Biochemist: The target is a DUF1499 domain-containing protein from Methylococcaceae, possibly just one domain, and the binder is a nanobody, numbered sequentially along its chain.

Target: MTYKPNISAAFICIFFLSFNPSQASEYTSGLIEGKLRKCPDSPNCVSSEALMIAPIKLPDTEPELAWSLLQQVINEQGGEIQEKSADYLLATFTSAIFGFSDDVEARIDLKSKVIHLRSASRVGYYDFGTNRRRLQEIIKIMQLKLYQYREENTHK

Starting nanobody: QVQLAETGGGLVQPGGARTLSCAASESSNRIIAMGWYRQAPGKPRELVAEIFWNGVLIYGDSLKGRFTISRDNAANTVNLQMNNLAPEDTALYYCNAFIVRGKNTPEYWGQGTQVTVSS

Modelled complex:
Amino acid sequence: MTYKPNISAAFICIFFLSFNPSQASEYTSGLIEGKLRKCPDSPNCVSSEALMIAPIKLPDTEPELAWSLLQQVINEQGGEIQEKSADYLLATFTSAIFGFSDDVEARIDLKSKVIHLRSASRVGYYDFGTNRRRLQEIIKIMQLKLYQYREENTHK
Amino acid sequence: QVQLAETGGGLVQPGGARTLSCAASESSNRIIAMGWYRQAPGKPRELVAEIFWNGVLIYGDSLKGRFTISRDNAANTVNLQMNNLAPEDTALYYCNAFIVRGKNTPEYWGQGTQVTVSS
Repeated sequence: MTYKPNISAAFICIFFLSFNPSQASEYTSGLIEGKLRKCPDSPNCVSSEALMIAPIKLPDTEPELAWSLLQQVINEQGGEIQEKSADYLLATFTSAIFGFSDDVEARIDLKSKVIHLRSASRVGYYDFGTNRRRLQEIIKIMQLKLYQYREENTHK
Repeated sequence: QVQLAETGGGLVQPGGARTLSCAASESSNRIIAMGWYRQAPGKPRELVAEIFWNGVLIYGDSLKGRFTISRDNAANTVNLQMNNLAPEDTALYYCNAFIVRGKNTPEYWGQGTQVTVSS
């Protein structure tokens, strides 16, 4: 009886498929219980969830406009959007000089009518205010764009 | 011709407090943001605090929660309450505003008011 197929190829494929934890493509949202992650006790993380900085107020009409504007502003500021959904966004900012990466995360909260922001360095401890200044600039640009939107819509 | 009039500067002892005020000659419904910057000798100008048309606040990095900005829209005035002042807070404090002019939002500056914390 010499025709027993070698089953190892089929079982090998099954074993590879069964043991691919990297194929858990469910990207864990950066949201924990619907909120952005807490900052560690380090100066290189700033979050509006903890009131370290003000969140962005949504306009009364078409609040989703603020969400699309934020994505545009992040790109214009040199961020690279890595993940986005209807209510969560992750972008990276990479230093050209040293290659360090900071992550900007955002969530839109339609009930509270705000966008919450978090900016944090991936490594190190001191950021010399970089994460706070990044969020301040993003917030400032958003405030200017949202003002212009309101003006355009009050004149129909 | 937008005028930004600063008041409230002067000498103060370490640990003391002071309120700066800035009045704008422009109607508050065209003012997108008002705030304060400061410049110590030999240092670049830095953000102290800013308040936006919809009440959003931004504070500079080095203030450690000692300063509070508020706005009185009826008077087109922004106030900066400074507490627990230290010699490193010695600077020329400038009022700043962003005001809509058609498609543009130019930036306006006051002449500055000196705050000196005696060492």

Where is the site?

Structural biologist: Mainly on the target's helical stretch from R132 to E152, plus a strand and adjoining loop residues from A54 to P59. All structures and outcomes here are computed predictions, with no binding measured.

Biochemist: Does F52I+G55S+Y59T+T105I make the binder less effective?

Structural biologist: Yes, far less, by prediction. Originally, binder F52 rests against target K140 and Q143, Y59's backbone hydrogen-bonds to Q136, T105 grazes Q148, and G55 has no steady contact. The mutant cannot be placed reliably, and no single mutation can be blamed.

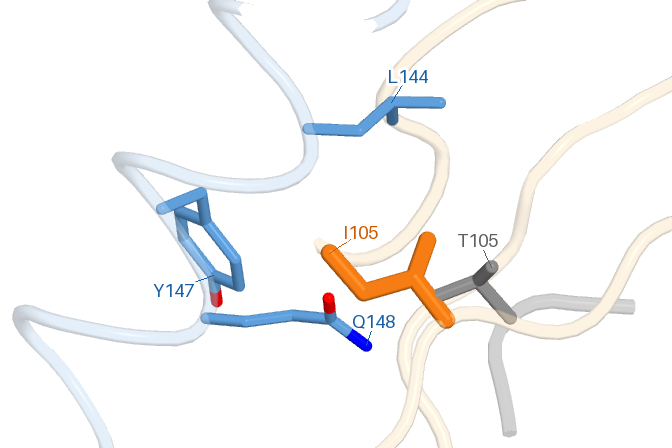
T105I near target L144, Y147 and Q148, with the old side chain gray, the new orange and target residues blue. These views use one predicted model apiece and draw its polar contacts as dashes; a bond that most other predictions lack is treated as absent in the text.

Biochemist: If V100Y were the only difference, would binding stay the same?

Structural biologist: No, predicted binding rises greatly. This CDR3 valine touches only target Y147, whereas tyrosine also reaches Q148 and E151. Covering more helix probably outweighs binder W53's lost hydrogen bond to Q143's backbone. This becomes the running best.

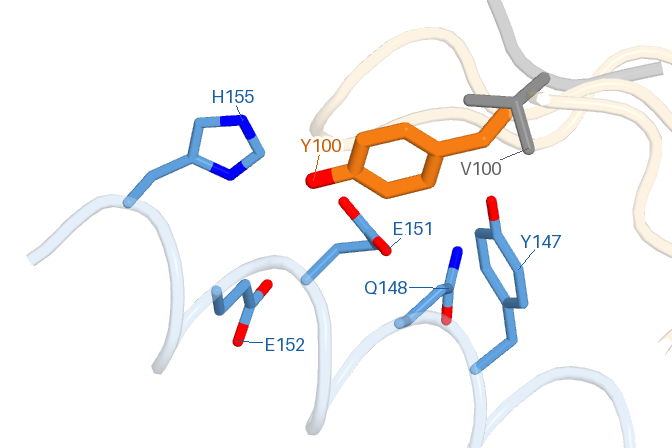
V100Y with target Y147, Q148 and E151.

Biochemist: Does binding get worse or better with K103G?

Structural biologist: Better, the prediction says, so we keep it. The CDR3 lysine only brushes target Q148, while glycine hydrogen-bonds to it through the backbone, perhaps because the loop bends more freely. The gain comes despite binder E50 losing its salt bridge to target K140.

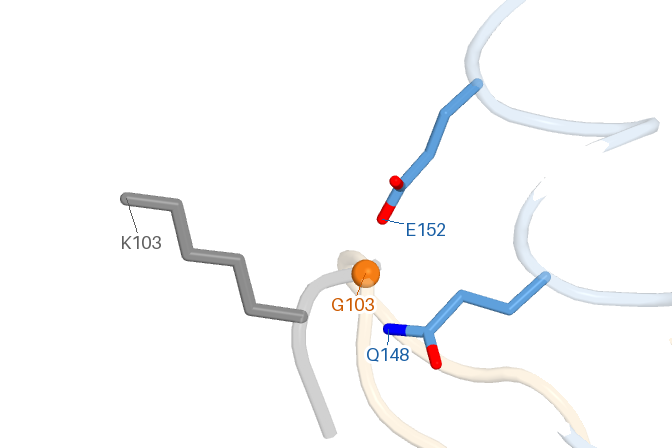
K103G with target Q148 and E152.

Biochemist: Tell me whether Y100R affects binding.

Structural biologist: It seems to: modelled binding weakens sharply. Arginine still touches target Y147 and forms a salt bridge with E151, but loses Q148, and binder G103's hydrogen bond goes too. The charge pair apparently cannot make up for that. Tyrosine stays.

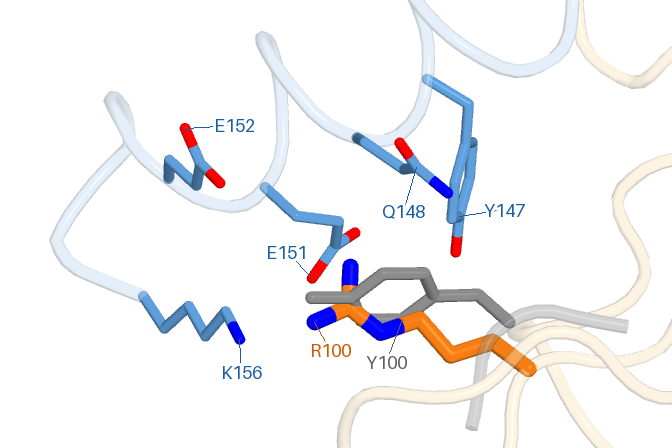
Y100R with target Y147, Q148 and E151.

Biochemist: Would A33G tighten or loosen the grip?

Structural biologist: It is predicted to tighten it, and joins the running best. Neither residue at this CDR1 position touches the target steadily, so contacts don't explain the gain.

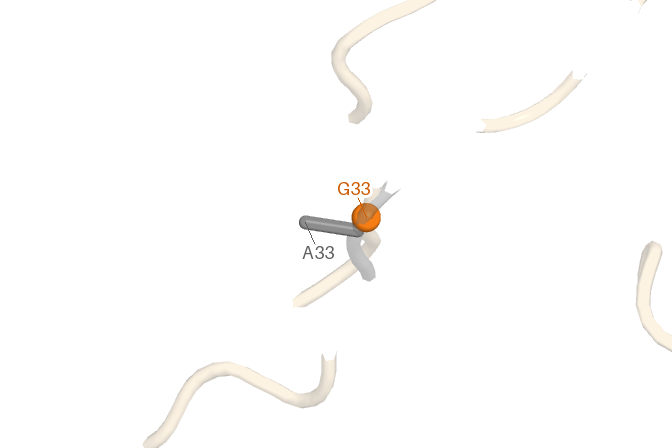
A33G, with no target residue close enough to draw.

Biochemist: Does V56N make the binder less effective?

Structural biologist: No, about equally effective in the prediction, so valine remains. Both lie against target K57 and Q143, and asparagine adds hydrogen bonds from CDR2 to Q143 and the backbone of P55 and K57. Binder D61 loses a salt bridge to target R132, which may offset them.

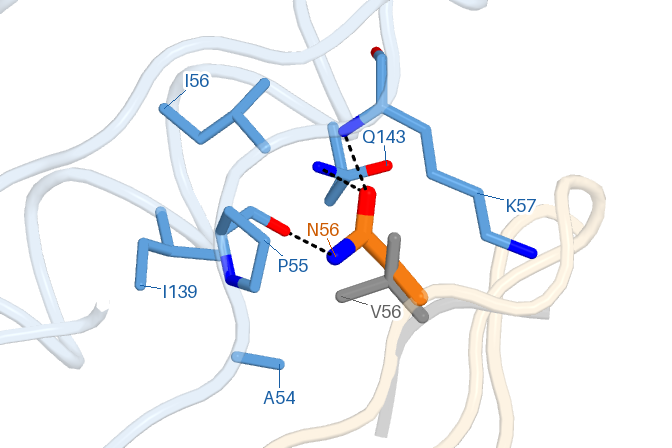
V56N with target P55, K57 and Q143.

Biochemist: With F98H alone, would binding stay the same?

Structural biologist: Yes, roughly, as computed. The CDR3 phenylalanine touches target K140 and L144, while histidine keeps only L144, suggesting that this K140 contact is dispensable. The running best is unchanged.

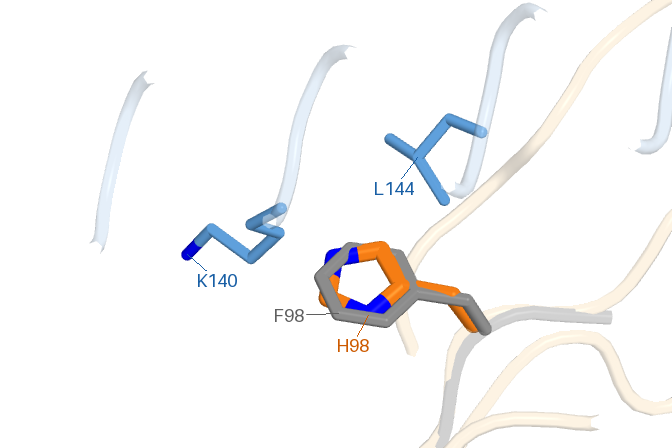
F98H with target K140 and L144, the old binder laid onto the new pose.

Biochemist: Is binding worse or better with I58V?

Structural biologist: Most likely neither, on the prediction. Isoleucine in CDR2 meets target Q136 and I139. The shorter valine reaches only Q136, at little apparent cost. We stay with isoleucine.

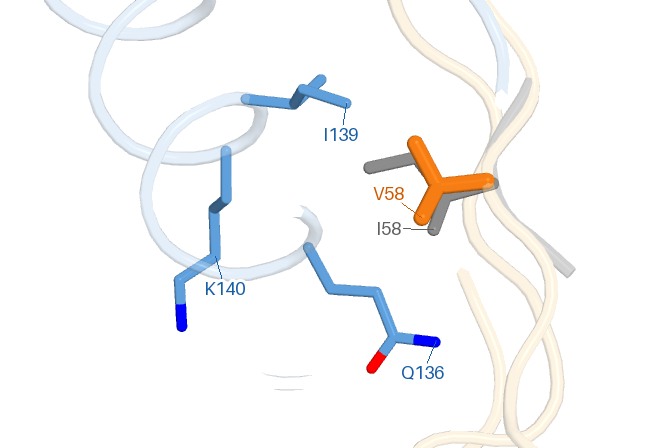
I58V with target Q136, I139 and K140.

Biochemist: Tell me whether R30K+F52L+I58T+G103N affects binding.

Structural biologist: Predicted binding weakens greatly, so it is dropped. In the running best, CDR1's R30 leans on target Y147, pairs with E151 and hydrogen-bonds to H155, while F52, I58 and G103 also engage the helix. The mutant has no trustworthy docking arrangement, so we can't tell which contacts fail.

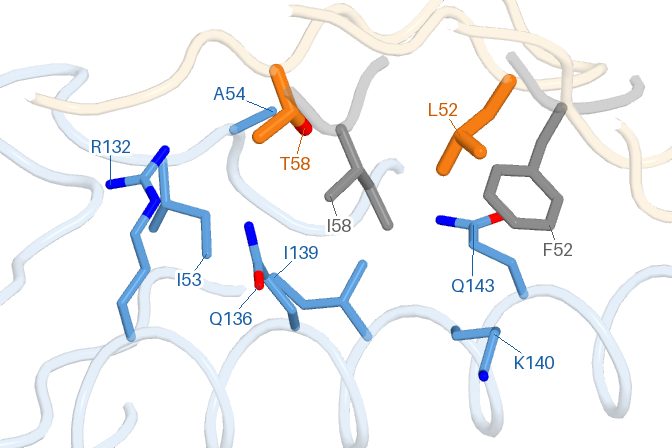
I58T+F52L with target Q136, I139, K140 and Q143.

Biochemist: Would Y100D tighten or loosen the grip?

Structural biologist: Loosen it, by prediction. Of tyrosine's partners, aspartate stays against only target Y147, and it brings a negative charge near E151, which probably repels it. Binder G103 also loses its bond to Q148. We keep tyrosine.

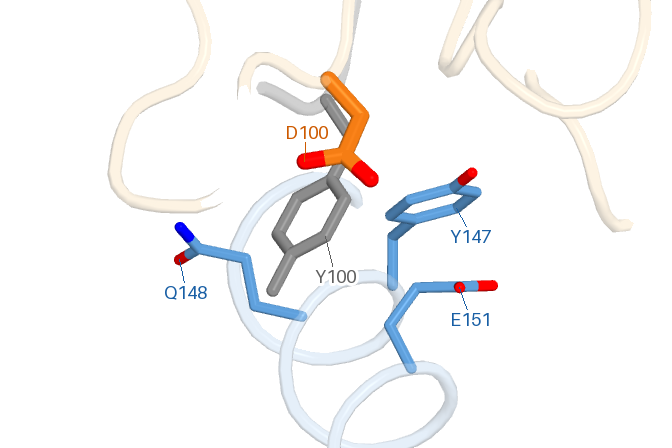
Y100D with target Y147, Q148 and E151.

Biochemist: Does Y100L make the binder less effective?

Structural biologist: No, it is modelled as about equal, and isn't adopted. Leucine gives up target Q148 but holds Y147 and E151, and binder G103's bond survives. So touching Q148 from position 100 seems optional.

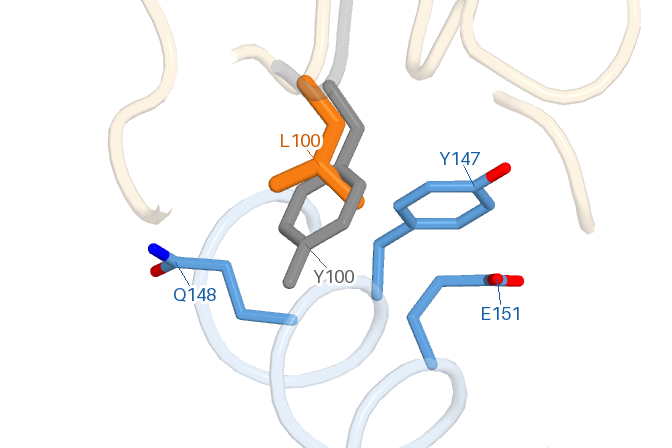
Y100L with target Y147, Q148 and E151.

Biochemist: If F52L were the only difference, would binding stay the same?

Structural biologist: No, it is expected to drop steeply. Leucine keeps target Q143 but loses K140. Binder V56, I58 and D61 also lose contacts with Q143, I139 and R132, respectively, and E50 regaining its K140 salt bridge doesn't compensate. I infer that the flat ring seats CDR2 against the helix. Phenylalanine stays.

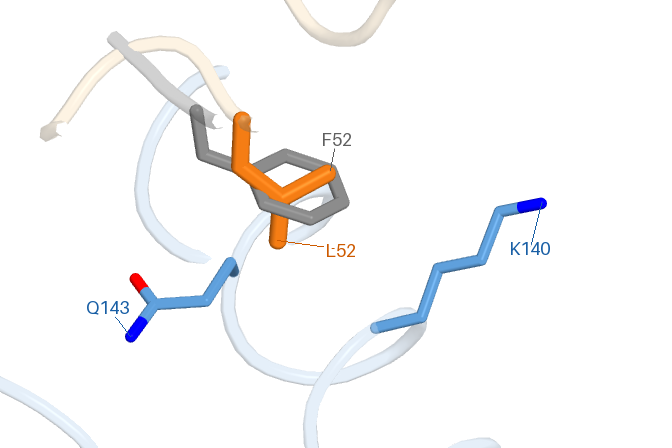
F52L with target K140 and Q143.

Biochemist: Does binding get worse or better with N54V?

Structural biologist: Much worse, the prediction says, so it is set aside. Valine retains the backbone hydrogen bond to target K57, but its nonpolar side chain cannot make asparagine's bond to Q143. Binder W53 also slips off L146 and Y147, and D61 off R132, suggesting that a polar residue here steadies CDR2.

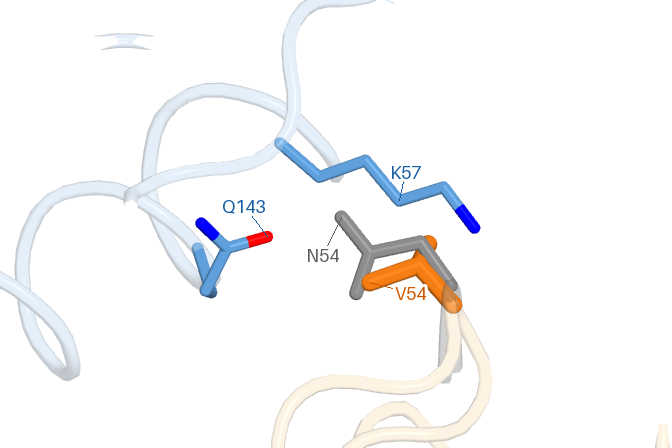
N54V with target K57 and Q143.

Biochemist: Tell me whether Y100M affects binding.

Structural biologist: It doesn't appear to in the prediction, so tyrosine remains. Methionine likewise covers target Y147, Q148 and E151. Across the variants here, a sizeable uncharged side chain seems to matter more than a ring.

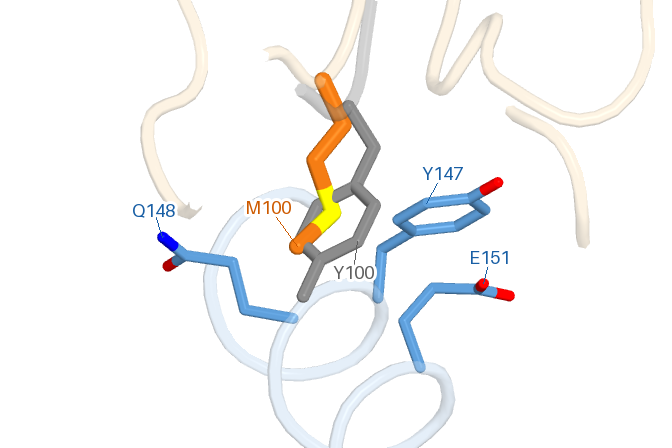
Y100M with target Y147, Q148 and E151.

Biochemist: Would W53Y+N54S+V56N+Y59G tighten or loosen the grip?

Structural biologist: Tighten it, as modelled, making this the running best. Binder Y53 keeps tryptophan's contacts with target Y147 and R150, trades L146 for Q143, and hydrogen-bonds to Y147's backbone. S54 loses the K57 bond but keeps the one to Q143 and touches P59. N56 again bonds to Q143 and the strand's backbone, and also meets I139. G59 preserves the backbone bond to Q136, and E50's salt bridge to K140 returns. V56N alone makes little difference, and the other mutations aren't isolated, so the credit goes to the combination.

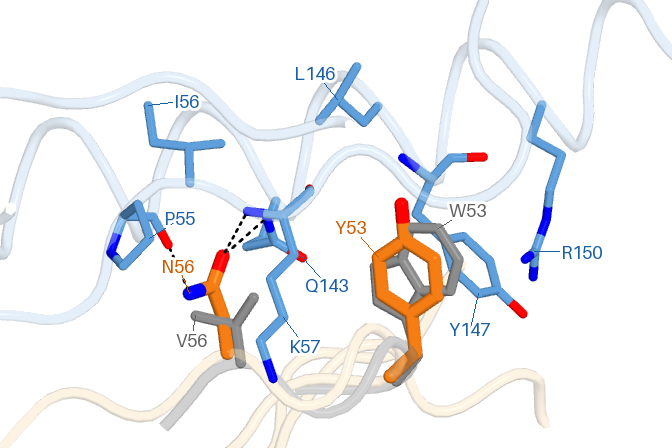
V56N+W53Y with target P55, K57, Q143, L146, Y147 and R150.

Biochemist: Which design is best overall?

Structural biologist: That one, carrying A33G+W53Y+N54S+V56N+Y59G+V100Y+K103G. It is predicted to bind far better than the start, with a confidently modelled interface.

Final nanobody: QVQLAETGGGLVQPGGARTLSCAASESSNRIIGMGWYRQAPGKPRELVAEIFYSGNLIGGDSLKGRFTISRDNAANTVNLQMNNLAPEDTALYYCNAFIYRGGNTPEYWGQGTQVTVSS

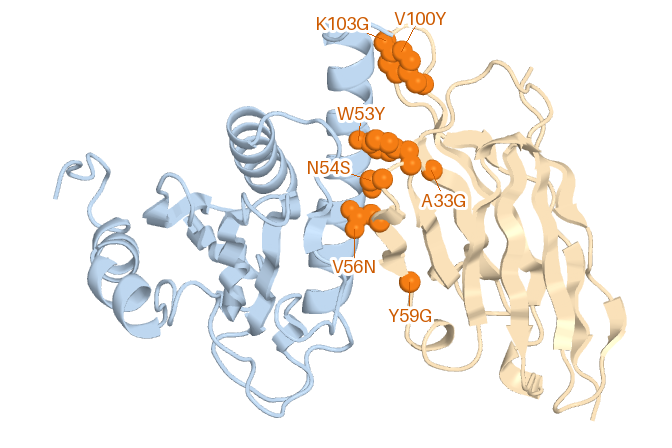
The final complex, with the target pale blue, the binder pale orange and side chains that differ from the start as orange spheres.

Biochemist: So what does this target want from a binder?

Structural biologist: The predictions favor CDR2 spanning the helix and strand, with phenylalanine at binder position 52 against target K140 and Q143, and a hydrogen-bonding side chain at 54 for Q143. Both residues modelled at 53 are aromatic and lie along Y147 and R150. In CDR3, they favor tyrosine, leucine or methionine at 100 over target Y147 and E151, and glycine at 103 bonding to Q148. Glycine at 33 helps for unclear reasons, while 56, 58 and 98 tolerate the substitutions tried. They argue against leucine at 52, valine at 54, and a small or charged residue at 100, even one that offers a salt bridge.